The surface that this nanobody covers on the slr1659 superfamily regulator from Nannocystis sp. is mostly helical. It combines a hydrophobic patch of leucine, valine and methionine, a polar stretch of serines and threonine, and several basic side chains. All structures and binding effects described here are predicted by computation, and none has been measured.

The target sequence is: MEVRETEAVVRFSPETATVYFSGALRLANVKAYDNVAKLLHAAAAQVGEQPLVLDFKELKFLNSSGITALSLFVVGARKAGKPQLKLVGSKATAWQQKSLANFQMLWKEVPLVIE

The starting nanobody sequence is: DVQLVESGGGLVQAGGSLRLSCAASGFSKNVLIEYWGRQAPGKGREWVSGISREEGRTAYASSVKGRFTISRDNAKNTLYLQMNNLKPEDTALYYCVKGPFITFDPDEPADDYHYWGQGTQVTVSS

Here is the predicted structure of the unmutated complex.
């Protein structure tokens, strides 16, 4: 499964149970992220009881609408009790350290790894 | 549309207490976190404390932990900040924010669903 935008790609790999984000996500509003949200939900359904990994290491930029869309997905997963999530980011990208910590306020137990 | 109105600021001596309120009206969309920020004269904005809407999880900046308490009254749609043992360095314009995540920088790309109050001044004399 894959969503291609002008400057970004979001791809789910069933083999690694991982959604890979790359490029720059600058969509105009939360509704414009609907295809990304659909990919995330479909990936969540496909991994079953295996943790779903969200890998941001190659995502250079994520705007406020994108952070909102991801926050809604994270809260939804917590409320449903599935999937278990793991968030992976990069020390090289300043937006990630600040923004990924926000997800732990929404879900205290969510694993977050900054590499 | 949402309006946020802060109140409870004022002049207080060091060691004193104030309670800030942030009353909200209107419909808000995608609000997951409510928080207080502050800005001292000539300084950047600083996050002070936040609370998650559904779980009531609270967090505090290290500079205020143990002295400030954030709380929320859902029936009144009002966010509070109880500030005890105030110090001159707490002097700032205090503002409330509601949104899907905590942000420090209004220069971030398009701020969908963040609602900002105008602020209430807190001045702590020595």

Numbering runs sequentially along each chain, without an antibody scheme, and residues belong to the nanobody unless assigned to the target. At the start, L32 and I33 of CDR1 lie on the hydrophobic patch, E54 and E55 of CDR2 pair with target R78, and CDR3 sets F101 against target S64, I67 and N102. Each variant is built on the running best, initially this design, and compared with it.

The first variant combines I102F and D112S, and predicted affinity is essentially unchanged. Position 102 keeps its backbone hydrogen bond to target N102, and the new ring reaches target M105, although I33 loses its own contact there. S112 gives up the aspartate's hydrogen bond to target S65. Gains and losses may cancel, and neither replacement is kept.

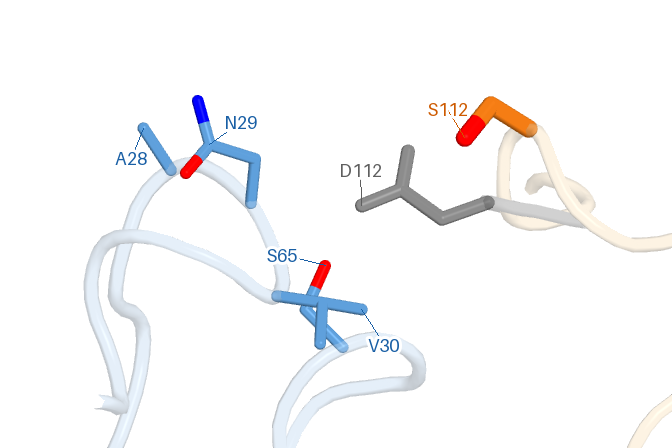
D112S is shown with the old side chain in gray, the new one in orange, and target A28, N29, V30 and S65 in blue. Dashes in these pictures mark polar contacts in a single prediction; the text follows the consensus of the predictions, so the two can differ.

With N30T and I102V, predicted affinity holds about level. Threonine rests against target L72 as asparagine does, and valine preserves the hydrogen bond to target N102, as expected for a bond made by the backbone. Although F104 slips away from target K98, both replacements appear tolerated. The starting design remains the running best.

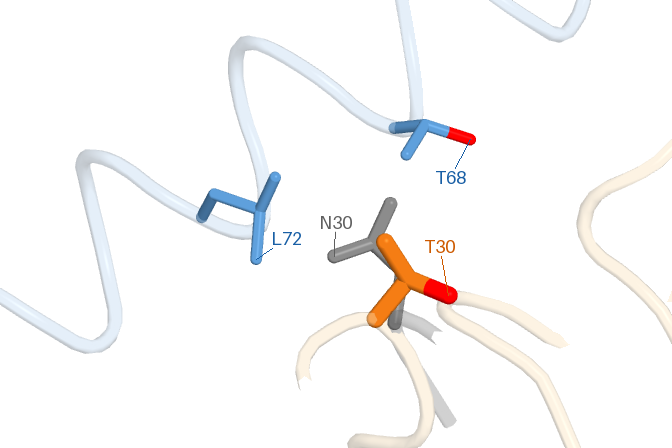
N30T is shown beside target T68 and L72.

F101L together with Y113Q makes predicted affinity fall. In the running best, F101 lies against target S64, I67 and N102, while Y113 covers target V30 and T68. The variant cannot be placed reliably, so its contacts are unknown. Removing two aromatic rings plausibly costs CDR3 much of its contact surface, and the pair is dropped.

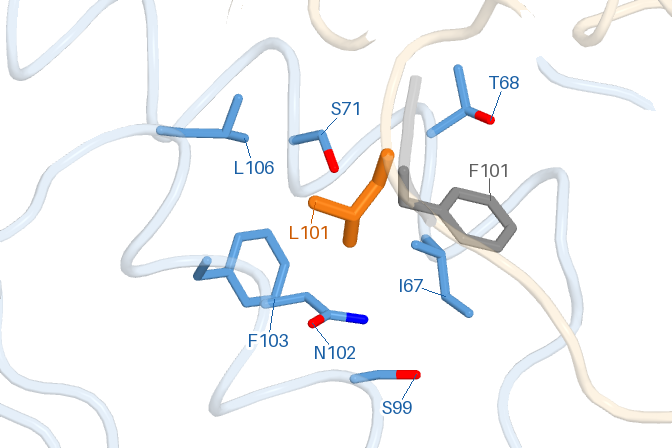
F101L appears among target residues including I67, T68, N102 and L106.

Pairing F101Y with F104D leaves predicted affinity much where it was. The tyrosine forms a hydrogen bond to the backbone of target S64 and exchanges contact with target N102 for target T68. D104 makes a salt bridge to target K98, where the phenylalanine simply leans on it. The new polar bonds may only repay the cost of shedding water and lost packing, and the variant is not adopted.

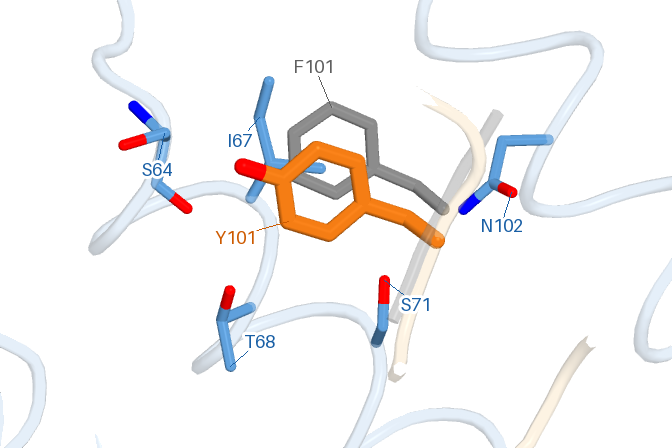
F101Y is drawn with target S64, I67, T68, S71 and N102.

When L32D and D111G are introduced, predicted affinity falls sharply. L32 normally nestles among target S71, L72, V75 and L106, whereas D111 only grazes target S64. No dependable arrangement emerges for the variant, which is discarded. A carboxylate in such nonpolar surroundings is the likelier cause, though glycine could also loosen CDR3.

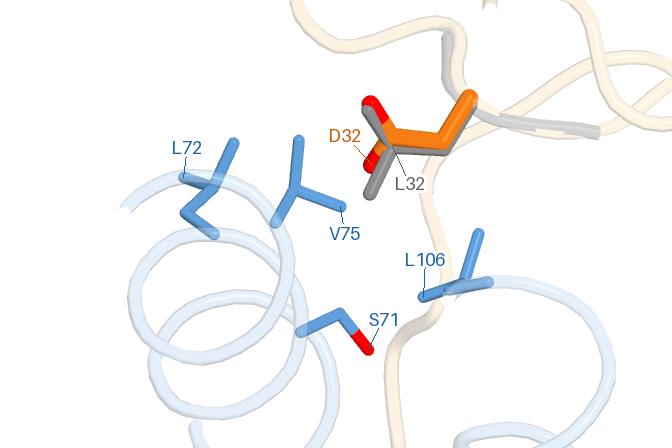
L32D is laid onto the earlier design's pose, with target S71, L72, V75 and L106.

I51P and P109A bring a large fall in predicted affinity. Both original residues are marginal to the interface, I51 near target M105 and P109 near target S64, and the variant's placement is uncertain, so contacts do not explain the result. Adding one proline and removing another may disturb the backbone that presents the loops. Neither is retained.

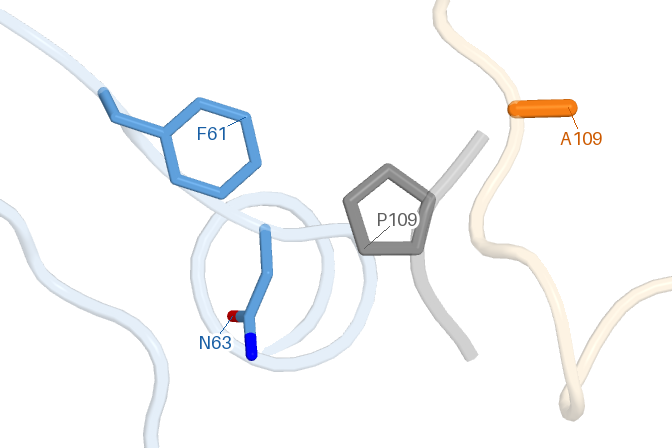
P109A is superimposed on the earlier design's pose, with target F61 and N63.

For L32A with I33V, predicted affinity falls. The original side chains both touch target L106, with L32 extending to target V75 and I33 to target M105. The variant has no trustworthy modelled position and is set aside. Since both replacements are still nonpolar, the loss suggests that this patch needs enough bulk as well as hydrophobic character.

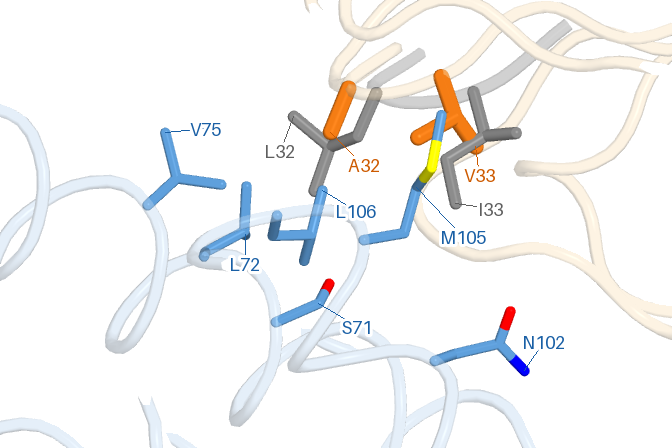
L32A and I33V are shown with target residues including L72, V75, M105 and L106.

When F101H and P109D are introduced, predicted affinity rises sharply. Histidine retains the phenylalanine's packing against target S64, I67 and N102, extends it to target T68, and forms hydrogen bonds with the backbone of target S64 and the side chains of target S64 and T68. D109 merely skims target S64 and S65. A compact ring bearing nitrogens seems well matched to this hydroxyl-rich site, although its contribution cannot be separated from that of D109. Both replacements enter the new running best.

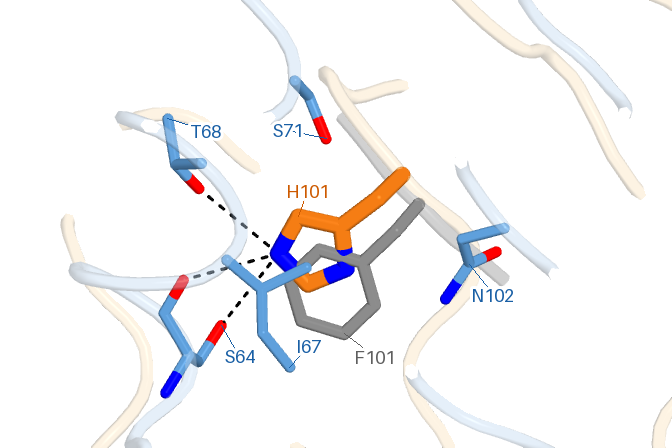
F101H is drawn with target S64, I67, T68, S71 and N102.

Combining E54Y with D111S causes predicted affinity to fall steeply. In the running best, E54 forms salt bridges with target R78 and K79, and D111 now touches target V30 and hydrogen-bonds to target S65. The variant's binding geometry is unresolved, but it removes both carboxylates, and either loss could matter. The two acids stay.

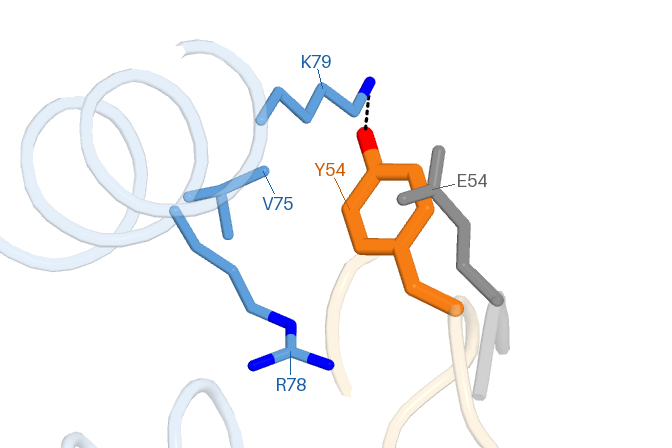
E54Y appears alongside target V75, R78 and K79.

With I51F and H101R, predicted affinity falls far below that of the running best, which stands. No credible complex is obtained. A long, flexible, charged arginine is unlikely to reproduce the histidine's close bonds to target S64 and T68. I51 has little contact with target M105, but a bulkier ring there might distort CDR2.

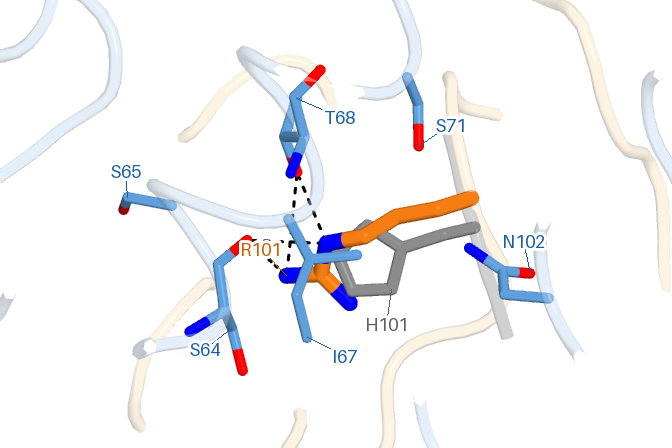
H101R is shown among target S64, S65, I67, T68, S71 and N102.

S28D together with F104Y makes predicted affinity rise. Position 28 has no persistent contact before or after, and tyrosine lies against target K98 just as phenylalanine does, so the contacts leave the gain unexplained. An added hydroxyl may suit the lysine's polar surroundings, or an extra negative charge may complement the basic residues from a distance. This variant becomes the running best.

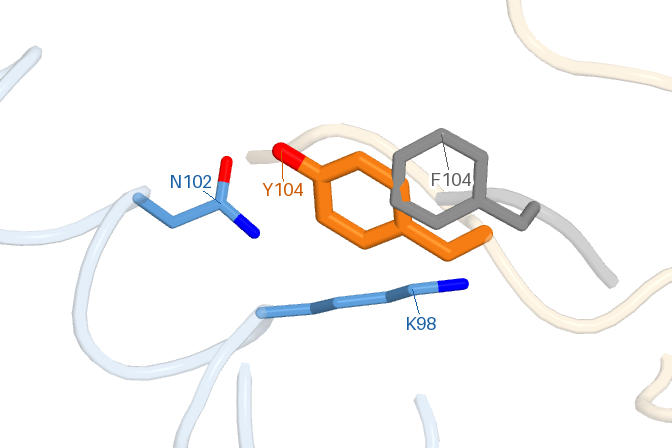
F104Y is shown beside target K98 and N102.

The replacements E55D and R57S produce a large fall in predicted affinity. D55 preserves the packing and salt bridge with target R78. Serine, however, hardly reaches target M105, whereas R57 lies along target M105 and K108 and hydrogen-bonds to the backbone of target Q104. The lost contacts point to position 57 without isolating it, and the variant is rejected.

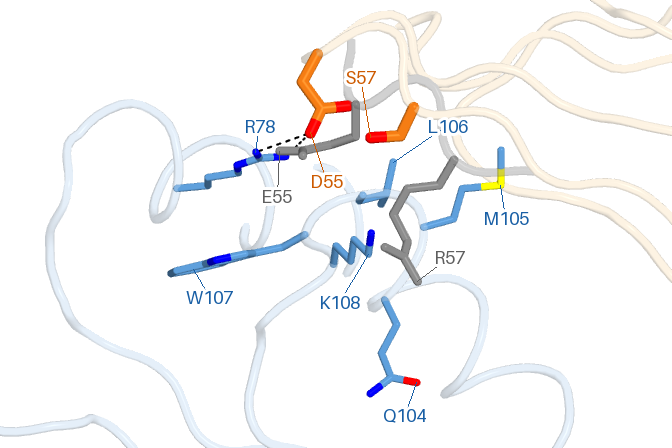
E55D and R57S appear with target residues including R78, Q104, M105 and K108.

For I51R with Y113R, predicted affinity falls heavily. Position 51 stays at the fringe of target M105, but R113 abandons the tyrosine's contacts with target V30 and T68. Nearby in CDR2, S52 loses its hydrogen bond to the backbone of target M105, and A59 loses contact with the same methionine. Two parts of the interface seem to suffer at once, and the running best is unchanged.

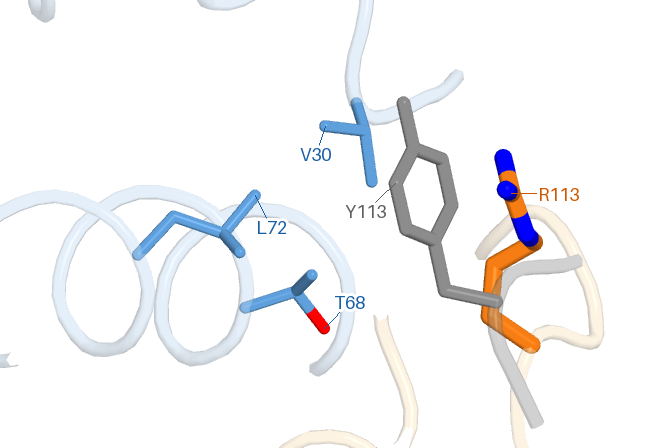
Y113R is drawn with target V30, T68 and L72.

E55F and P100Q lead to a steep fall in predicted affinity. They remove the glutamate paired with target R78 and the proline resting on target T68. The variant cannot be positioned with any certainty, so lost charge pairing and a less constrained CDR3 remain only possible explanations. Neither replacement is carried forward.

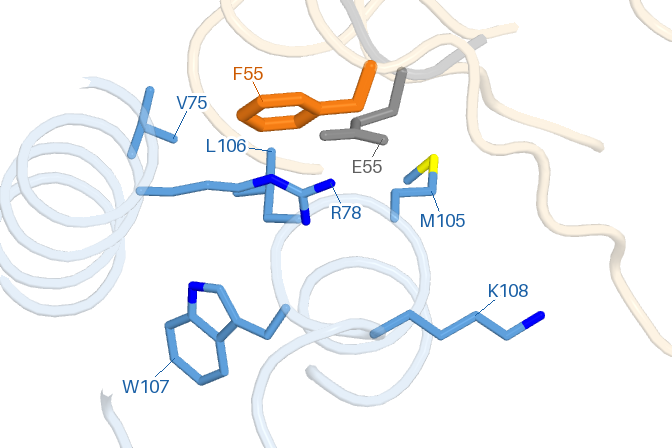
E55F is shown with target residues including V75, R78, L106 and W107.

With R57V and D105E, predicted affinity rises. Valine keeps the packing against target M105 and K108, and while it forfeits the hydrogen bond to target Q104, it removes a positive charge from beside that lysine. S52, E54 and E55 gain packing against target M105, R78 and W107, respectively. Position 105 of the nanobody makes no lasting contact in either form, so relief of repulsion with packing preserved is the likelier explanation. Both replacements join the running best.

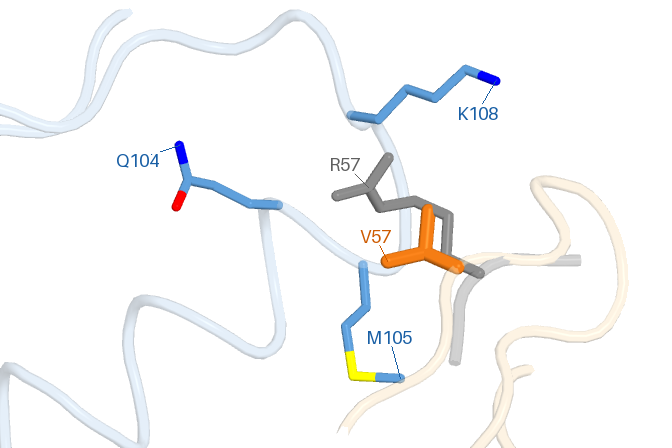
R57V appears beside target Q104, M105 and K108.

Pairing H101Y with Y104Q makes predicted affinity fall sharply. Y101 still lies against target S64, I67 and N102 but lacks the histidine's hydrogen bonds. Y104, which by now spans target K98, S99 and N102, gives way to a glutamine that only brushes the lysine. The variant is dropped, and its loss probably reflects missing polar bonds, missing ring surface, or both.

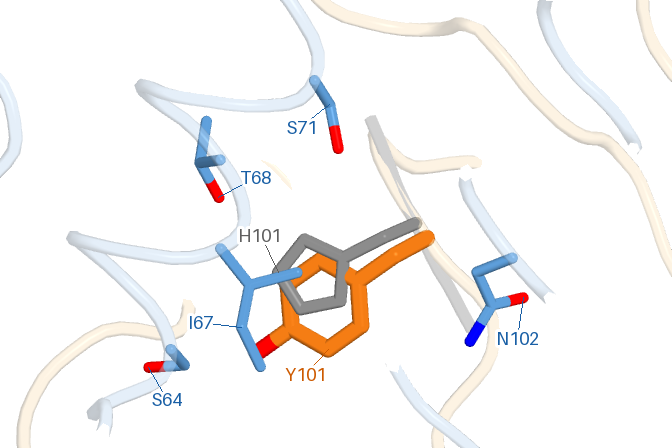
H101Y is drawn with target S64, I67, T68, S71 and N102.

When P100G accompanies E108R, predicted affinity falls by a wide margin. Glycine gains a backbone hydrogen bond to target S71, but the proline's packing against target T68 disappears, as does the bond from H101 to that threonine. R108 loses the glutamate's faint contact with target S64. Proline may help hold its neighbor H101 in place, though the charge reversal could also contribute. The running best stands.

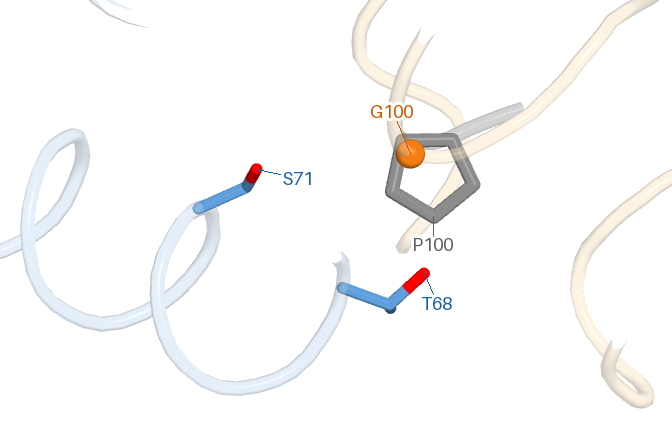
P100G is shown beside target T68 and S71.

V57S and Y104D give a large fall in predicted affinity, and neither is kept. Serine scarcely meets target M105 and K108, and S52 loses both its hydrogen bond and its packing with that methionine. D104 trades the tyrosine's broad contact for a salt bridge to target K98. Because aspartate here appears in an earlier neutral variant, while both variants with S57 fare badly, serine is the stronger suspect, although losing the tyrosine may add to the cost.

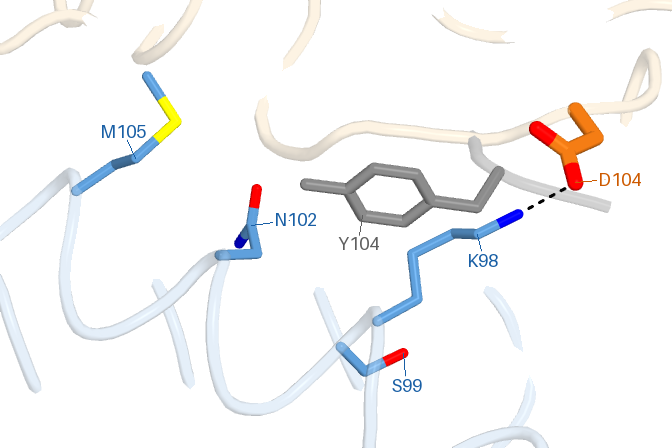
Y104D appears with target K98, S99, N102 and M105.

The best design overall carries S28D, R57V, F101H, F104Y, D105E and P109D. Its predicted affinity is far above that of the starting nanobody, and its interface is modelled with confidence.

Its sequence is: DVQLVESGGGLVQAGGSLRLSCAASGFDKNVLIEYWGRQAPGKGREWVSGISREEGVTAYASSVKGRFTISRDNAKNTLYLQMNNLKPEDTALYYCVKGPHITYEPDEDADDYHYWGQGTQVTVSS

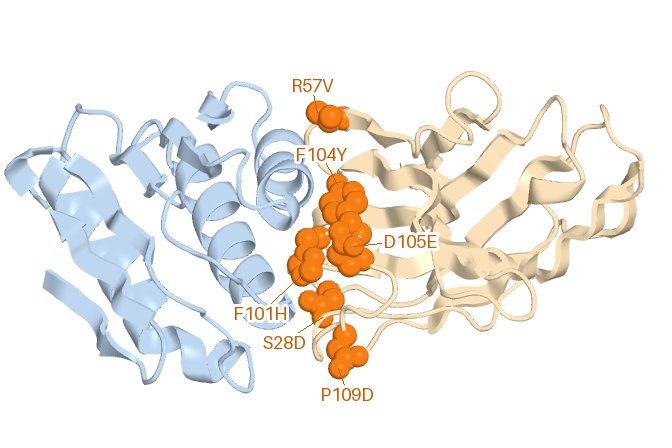
The whole final complex is shown with the target in pale blue, the nanobody in pale orange, and side chains that differ from the start as orange spheres.

Against this target, the predictions favor substantial nonpolar side chains at 32 and 33 to cover the patch around target V75, M105 and L106. Target M105 also draws on S52, A59 and position 57, where an uncharged side chain able to pack, such as valine, is preferred. Acids at 54 and 55 suit the basic edge at target R78 and K79. In CDR3, the favored arrangement is proline at 100, histidine at 101 bonding to target S64 and T68, and aspartate at 111 engaging the same polar stretch. Tyrosines at 104 and 113 supply broad contact around target K98 and V30, respectively, while position 102 bonds through its backbone and accepts several hydrophobic side chains.

Because the replacements come in pairs, cautions about single positions are inferences. The predictions nonetheless argue against charging or shrinking the hydrophobic CDR1 residues, exchanging the CDR2 acids for aromatic rings, placing serine at 57, and giving up P100, H101 or Y113. They also favor leaving I51 alone, despite its minimal contact. A new salt bridge or hydrogen bond shows no predicted benefit in the variants where it displaces existing packing, so polar bonds are best added with that packing intact.